# Reading a minibinder interface, one mutant at a time

The surface this binder covers is largely helical, with methionine, leucine and tyrosine side chains bordered by charged residues, loops and a short stretch of strand. It belongs to an SCP2 domain-containing protein from Actinomycetes.

Target sequence: MDPTLPLDLARLRAVLDGDPEFTLQARHLDTTIRVVIGETQSFRLVLRGGKVAEIDPVVTPFDSYDIQLAGSHEQWSALLAATPTAFYQDFYPAMLHHGFRIEGNMEMIMAYYPAIRRLGDLFRTVANDEVTA

The starting design, a three-helix minibinder of 73 residues: SMEEEVEKLLREIVNILKEAARGGPASEEAVRNFFRAFVPSLLESGEIDEDTQKYMEENEDKFVSLMMEILAE

Structure prediction before any mutation:
């Protein structure tokens, strides 16, 4: 099985809540985002008013979501690389060229793509933090 | 032509989202917000050049209308 990618959820909450650009772009986005990384890693991210209301590492088939960001371990590894390779700069080029999946509510995905794009940048920041503490 | 290339690209983009979102409506405001955010993303990724970016941005209303038509298909 592929190793778990380094998306520490406590660090992710801190980075998201501390980012003025994400807070601005997501200020009206009340949503549940399901993140699926290959077959072994997933979590739910609940946003309210541009802030993280909930992060839950346990995802069940009964959990609802409005937006899903789903891809293989290989796709996520490329998306999270400090210097992404061709068309892995954000989720949409990855979907267009590599088969990454942005799924869910069409209105929310389109209306709030600036927030979704920033979310990807901040995931990359967390994944490349080399904090040993 | 540049117009034909952009229309082909926009159709590919919207059709992928339609499959992923299983169709579903999107308001003109949502489509316009998406267009405005994804055009710079396309430039950054190398999908389009600066001339194409300018062309798309100068014709935003036309291309938002096209995207709305594709969504409705």
């Amino acid at each position: 099985m592929d190793p778990t990618l380094p998306l520490d959820l406590a660090r992710l909450r801190a980075v998201l809540d501390g980012d003025p650009e994400f807070t601005l772009q997501a200020r009206h986005l009340d949503t549940t985002i399901r993140v699926v990384i290959g077959e072994t890693q997933s979590f739910r991210l609940v946003l309210r008013g541009g802030k993280v209301a909930e992060i839950d590492p346990v995802v069940t088939p009964f959990d609802s979501y409005d937006i899903q960001l789903a891809g293989s371990h290989e796709q996520w590894s490329a998306l999270l690389a400090a210097t992404p390779t061709a068309f892995y700069q954000d989720f949409y080029p990855a979907m267009l060229h590599h088969g990454f999946r942005i799924e869910g509510n069409m209105e929310m995905i389109m209306a709030y793509y600036p927030a979704i794009r920033r979310l990807g940048d901040l995931f990359r920041t967390v994944a490349n933090d080399e904090v040993t503490a | 032509s540049m117009e034909e290339e952009v229309e082909k690209l926009l159709r590919e983009i919207v059709n992928i989202l339609k499959e992923a979102a299983r169709g579903g409506p999107a308001s003109e405001e949502a489509v316009r917000n998406f267009f405005r955010a994804f055009v710079p993303s396309l430039l950054e990724s190398g999908e389009i050049d600066e001339d194409t970016q300018k062309y798309m941005e100068e014709n935003e209303d036309k291309f938002v209308s096209l995207m709305m038509e594709i969504l409705a298909e």

All structures and effects on binding here are computed predictions, not measurements. Each mutant is compared with the baseline, meaning the best design so far.

## 1. Position 25

Problem: If the binder carries lysine in place of Pro25, does its predicted binding get stronger?

Solution: Yes, it is predicted to get much stronger. This loop proline only grazes target Glu107, and lysine only grazes target Met106 and Glu107. Elsewhere, binder Phe38 and Ser41 gain contact with target Tyr113. Direct contacts hardly explain so large a gain, though a freer loop or a positive charge near Glu107 may help. Lys25 joins the baseline.

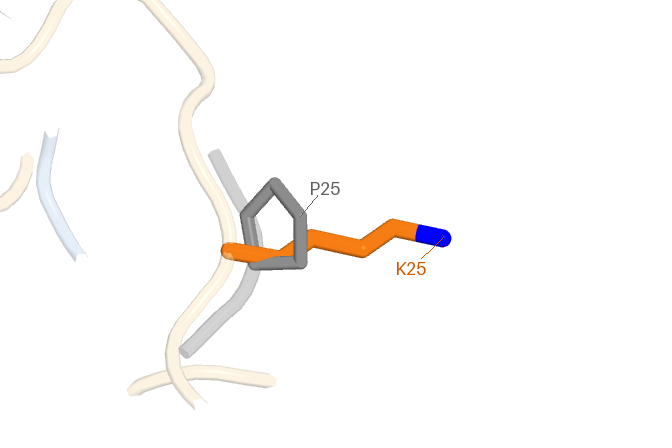
Lysine (orange) in place of Pro25 (gray), with no target residue, otherwise blue, close enough to be drawn. Here and below, any dashes link polar atoms that lie close in one sampled model; some don't hold up in repeat predictions, and the text doesn't count them.

## 2. Position 21

Problem: Does isoleucine in place of Ala21 make this a better binder in the prediction?

Solution: No, it is predicted to be a far worse one. This loop alanine rests against target Met106. Isoleucine also reaches target Ile109, but binder Leu17 loses target Met110 and binder Ala20 loses target Glu103. The extra bulk probably pushes its neighbours out of position. Ala21 stays.

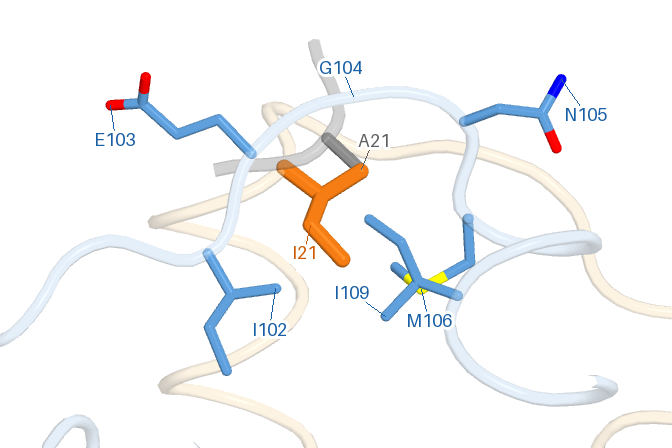
Isoleucine in place of Ala21, beside target Gly104, Met106 and Ile109.

## 3. Position 38

Problem: Is valine in place of Phe38 expected to hurt how the binder sticks?

Solution: Yes, it is predicted to hurt. From helix 2, phenylalanine lies against target Tyr113. Valine meets target Tyr92 instead, and binder Ser41 loses its hydrogen bond to Tyr113. Valine may be too small to fill the space by these tyrosines, and it is not kept.

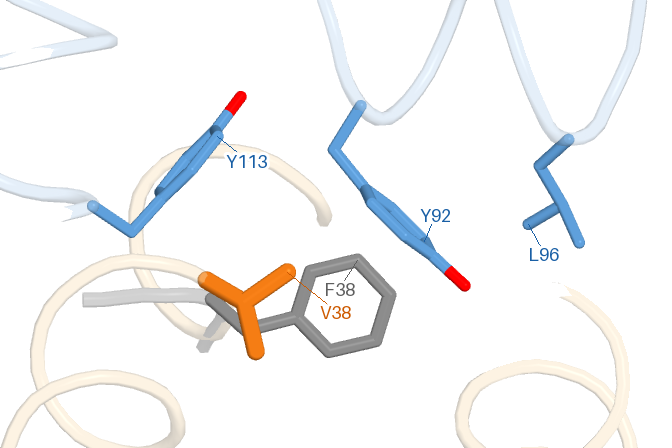
Valine in place of Phe38, with target Tyr92, Leu96 and Tyr113.

## 4. Positions 21 and 71

Problem: Are valine in place of Ala21 and glycine in place of Leu71 tolerated without loss of modelled affinity?

Solution: No, much of the predicted affinity is lost. Valine keeps alanine's contact with target Met106, but glycine gives up the contact that leucine makes with it from helix 3. Crowding at 21, lost packing at 71 or a helix loosened by glycine could each contribute. The baseline is unchanged.

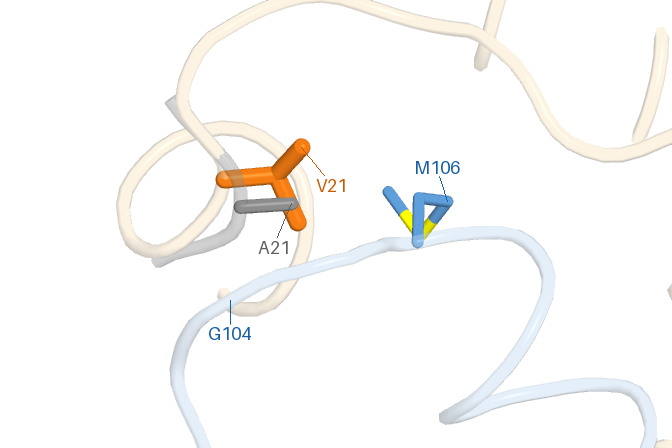
Valine in place of Ala21, near target Gly104 and Met106.

## 5. Position 27

Problem: Say we put alanine in place of Ser27. Gain, loss, or no real change in computed binding?

Solution: A large predicted loss. This loop serine forms hydrogen bonds to target Glu107 through both backbone and side chain, while alanine keeps only the backbone bond. The hydroxyl probably helps anchor the loop to the carboxylate. Ser27 stays.

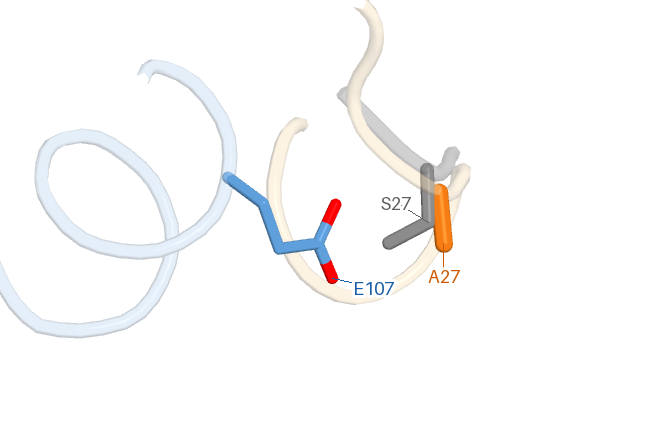
Alanine in place of Ser27, next to target Glu107.

## 6. Positions 20 and 42

Problem: With glutamine in place of Ala20 and serine in place of Leu42, does modelled binding get stronger?

Solution: Yes, it is predicted to strengthen. In helix 1, alanine touches target Glu103 and shares a backbone hydrogen bond with Gly104. Glutamine lies along target Met95, Arg101 and Glu103 and hydrogen-bonds to the backbone of Ile102. In helix 2, leucine has no lasting contact, whereas serine hydrogen-bonds to target Tyr92. Either new polar contact could help, and both substitutions enter the baseline.

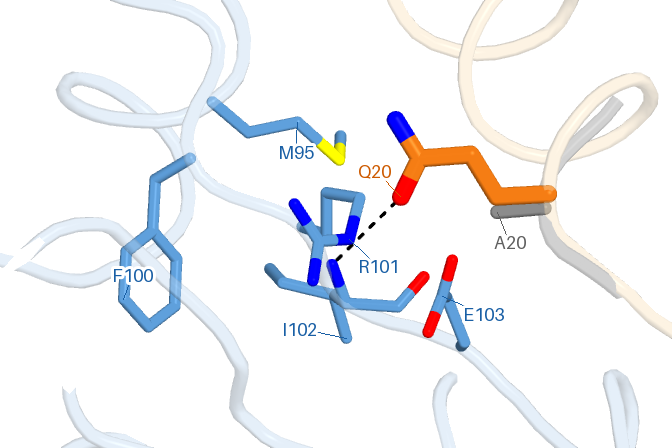
Glutamine in place of Ala20, with target Met95, Arg101, Ile102 and Glu103.

## 7. Position 52

Problem: Does valine in place of Thr52 make a better predicted binder?

Solution: No, it is computed to be no different. Neither residue makes lasting contact with the target from this spot in helix 3, which likely explains why trading a hydroxyl for a methyl matters little. Thr52 stays.

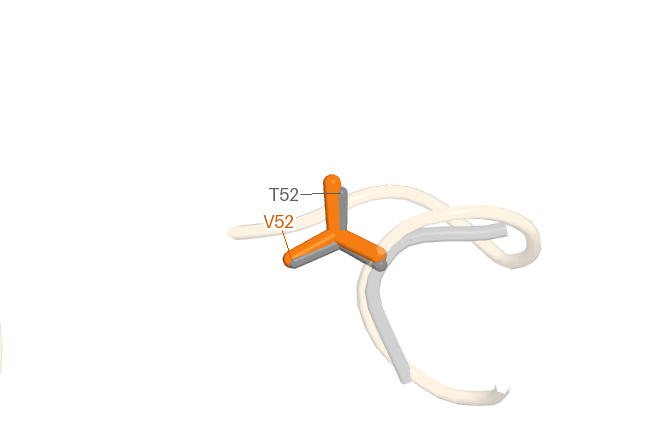
Valine in place of Thr52, with no target residue near enough to be drawn.

## 8. Position 37

Problem: Should we expect threonine in place of Ala37 to hurt binding?

Solution: No, the prediction shows no real effect. This helix 2 alanine sits against target Tyr113 and Pro114. Threonine keeps both and reaches target Arg117. There seems to be room for a slightly larger side chain, but no reward, so Ala37 stays.

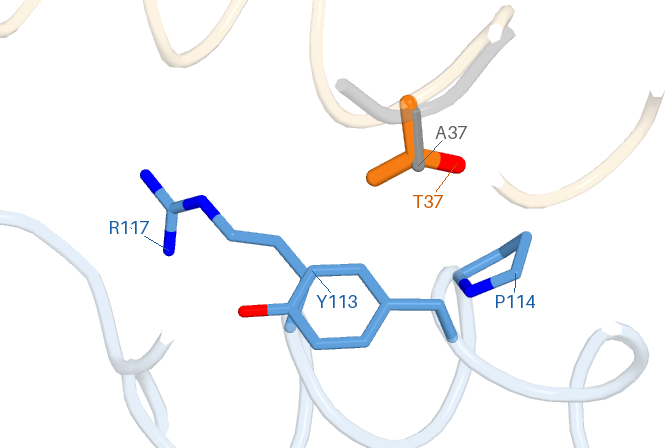
Threonine in place of Ala37, with target Tyr113, Pro114 and Arg117.

## 9. Position 20

Problem: Is threonine in place of Gln20 tolerated without loss of computed affinity?

Solution: Yes, with predicted affinity about unchanged. Threonine gives up target Met95 and Arg101 but keeps the Glu103 contact and the hydrogen bond to the Ile102 backbone. Glutamine's longer reach appears dispensable, though Gln20 remains in the baseline.

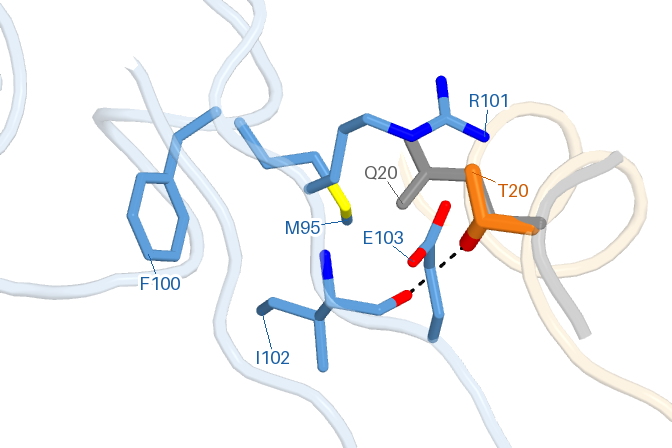
Threonine in place of Gln20, with target Met95, Arg101, Ile102 and Glu103.

## 10. Position 44

Problem: Say the binder has leucine in place of Glu44. Does predicted binding rise, fall or hold?

Solution: It is predicted to hold. This helix 2 glutamate touches target Gln89 and forms a salt bridge with Arg117, while leucine only brushes them. The bridge may be worth little because water competes for both charges. Glu44 stays.

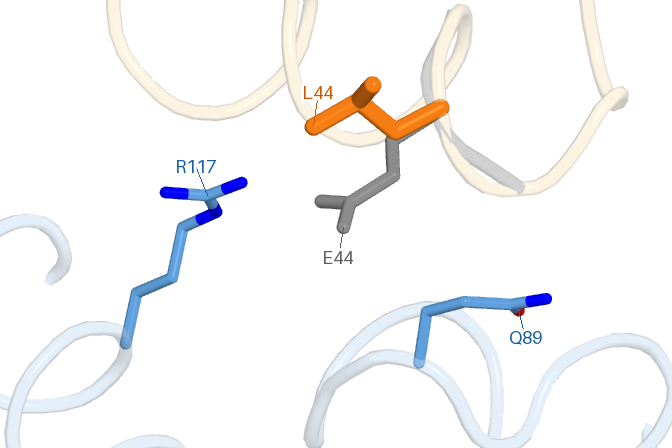
Leucine in place of Glu44, near target Gln89 and Arg117.

## 11. Position 38

Problem: If the binder carries isoleucine in place of Phe38, does computed binding get stronger?

Solution: Yes, stronger binding is predicted. In this baseline, phenylalanine contacts only target Tyr92, whereas isoleucine spans Tyr92 and Tyr113. Binder Leu17 also gains target Ile102, and binder Pro40 gains target Arg117. Isoleucine may fit between the tyrosines better than a flat ring while supplying bulk that valine lacks. Ile38 joins the baseline.

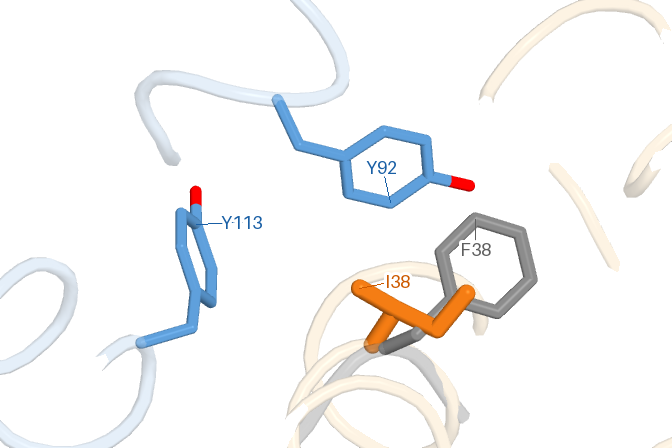
Isoleucine in place of Phe38, with target Tyr92 and Tyr113.

## 12. Positions 21 and 42

Problem: Do isoleucine in place of Ala21 and glutamate in place of Ser42 make a better modelled binder?

Solution: No, a far worse one is predicted. Glutamate preserves serine's hydrogen bond and packing with target Tyr92. Isoleucine again adds target Ile109 to Met106, while binder Arg22 loses its backbone bond to target Gly104. Since isoleucine alone fares badly in mutant 2, it is the likelier cause. Neither substitution is kept.

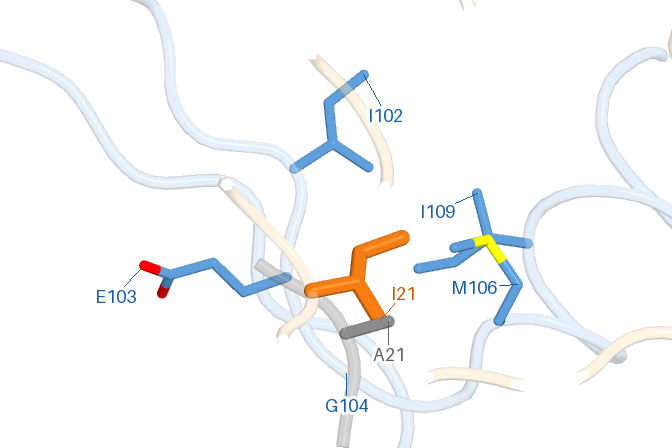
Isoleucine in place of Ala21, among target Glu103, Gly104, Met106 and Ile109.

## 13. Positions 20 and 38

Problem: Is leucine in place of both Gln20 and Ile38 predicted to hurt the binder's grip?

Solution: No, no real effect is expected. Leu20 loses the hydrogen bond to target Ile102 but adds contact with Met95 and Arg101. Leu38 keeps target Tyr92 and loses Tyr113. Each substitution may be harmless, or their effects may cancel. The baseline stands.

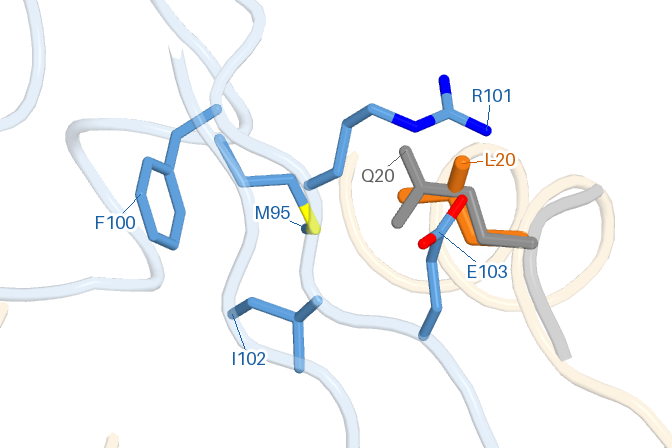
Leucine in place of Gln20, with target Met95, Arg101, Ile102 and Glu103.

## 14. Position 34

Problem: Is lysine in place of Phe34 tolerated without loss of predicted affinity?

Solution: No, computed affinity drops. From helix 2, both residues lie against target Met110 and Tyr113 and make a backbone hydrogen bond with Met110, though binder Ile38 now loses Tyr113. The likely cost is placing a charge where an aromatic ring covers a hydrophobic patch. Phe34 stays.

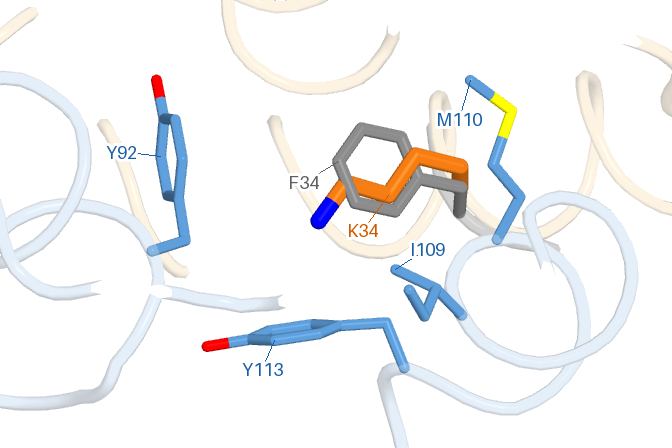
Lysine in place of Phe34, with target Tyr92, Ile109, Met110 and Tyr113.

## 15. Position 41

Problem: Say we put methionine in place of Ser41. Gain, loss, or no real change in modelled binding?

Solution: No real change is predicted. This helix 2 serine hydrogen-bonds to target Asp90 and touches Tyr92 and Arg117. Methionine loses the bond but extends to target Gln89 and Pro93, so broader packing may offset the loss. Ser41 stays.

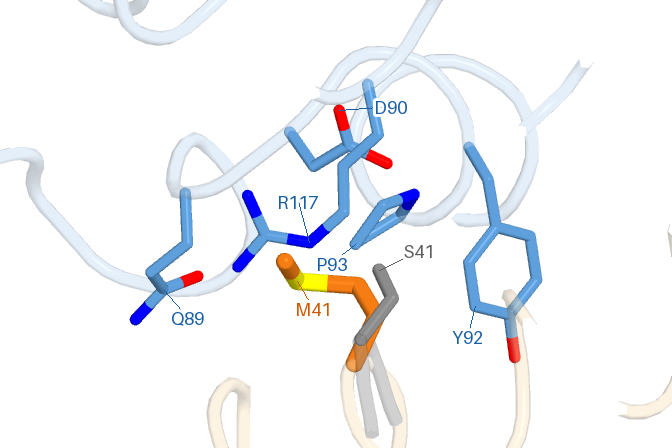
Methionine in place of Ser41, with target Gln89, Asp90, Tyr92, Pro93 and Arg117.

## 16. Position 20

Problem: Now that the binder carries Ile38, does threonine in place of Gln20 strengthen predicted binding?

Solution: No, it is predicted to stay about the same. Threonine loses packing against target Ile102 but still bonds to its backbone and touches Glu103. A short polar side chain again seems sufficient beside this strand. Gln20 stays.

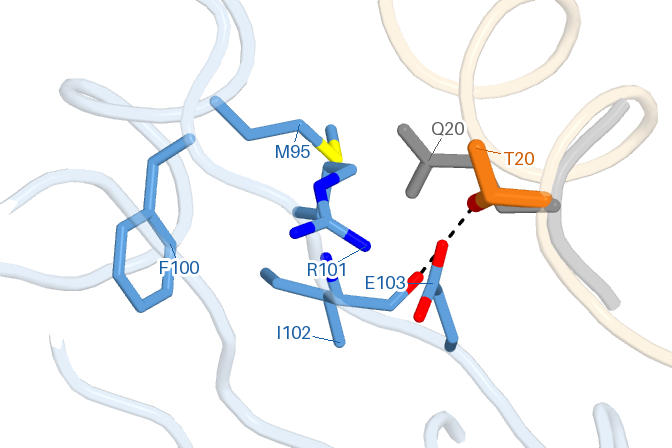
Threonine in place of Gln20, beside target Arg101, Ile102 and Glu103.

## 17. Positions 22 and 33

Problem: Do tryptophan in place of Arg22 and serine in place of Asn33 make a better computed binder?

Solution: No, it is predicted to be no different. The loop arginine hydrogen-bonds to the backbones of target Tyr65 and Asp66. Tryptophan loses those bonds but adds packing against target Gly104 and Asn105 and a backbone bond to Met106, perhaps an even trade. In helix 2, serine reproduces asparagine's contacts with target Ala111. Neither is kept.

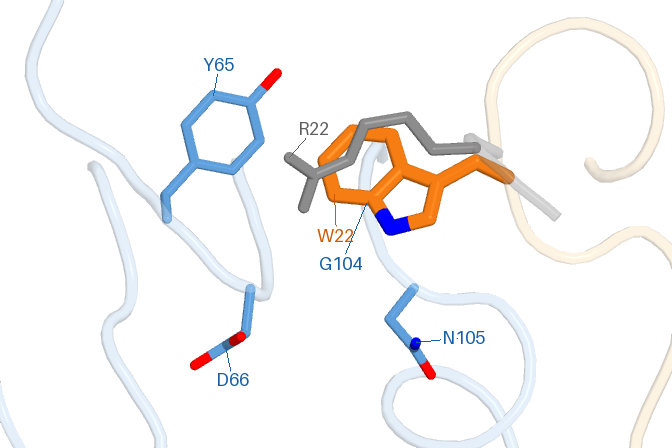
Tryptophan in place of Arg22, with target Tyr65, Asp66, Gly104 and Asn105.

## 18. Position 47

Problem: Is arginine in place of Glu47 expected to hurt how the binder sticks?

Solution: No, the prediction suggests no real effect. This loop glutamate touches target Phe87 and hydrogen-bonds to His97, while arginine keeps only Phe87. Neither the bond nor the negative charge appears essential. Glu47 stays.

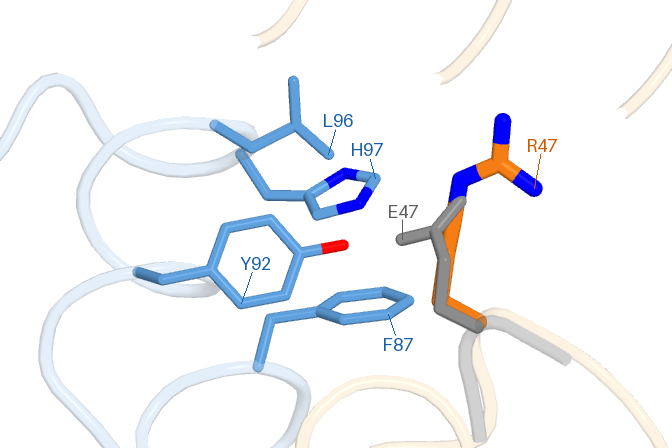
Arginine in place of Glu47, with target Phe87, Tyr92, Leu96 and His97.

## What this target wants

The best design carries Gln20, Lys25, Ile38 and Ser42. It is predicted to bind far better than the starting design, and its interface is modelled with confidence.

Final sequence: SMEEEVEKLLREIVNILKEQARGGKASEEAVRNFFRAIVPSSLESGEIDEDTQKYMEENEDKFVSLMMEILAE

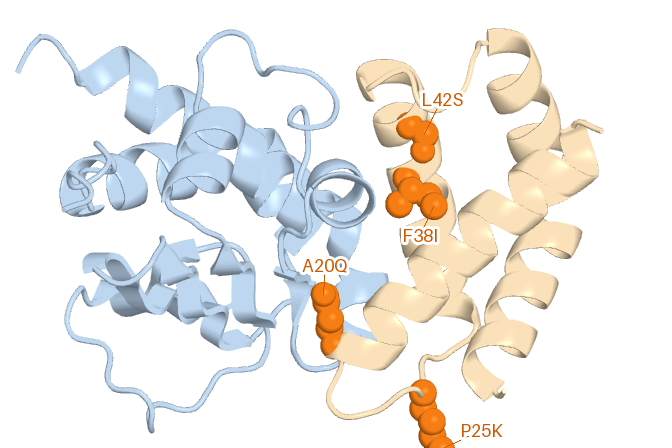
The final complex, with the target pale blue, the binder pale orange and the side chains that differ from the start as orange spheres.

The predictions favor a hydrophobic centre on the binder, with phenylalanine at 34 against target Met110 and Tyr113, and isoleucine at 38 spanning target Tyr92 and Tyr113. Binder Ile13, Ile16, Leu17 and Leu71 extend this nonpolar face, although none is tested alone.

In the binder's first loop, they favor a small alanine at 21 against target Met106, lysine over proline at 25, and a serine hydroxyl at 27 for target Glu107. Binder Gln20 and Ser42 are favored as a pair, with threonine serving about as well at 20. Binder positions 37, 41, 44, 47 and 52 are indifferent to the substitutions tried.

The predictions argue against branched bulk at binder position 21, removing the hydroxyl at 27, lysine at 34, a side chain as small as valine at 38 and, less certainly, glycine at 71.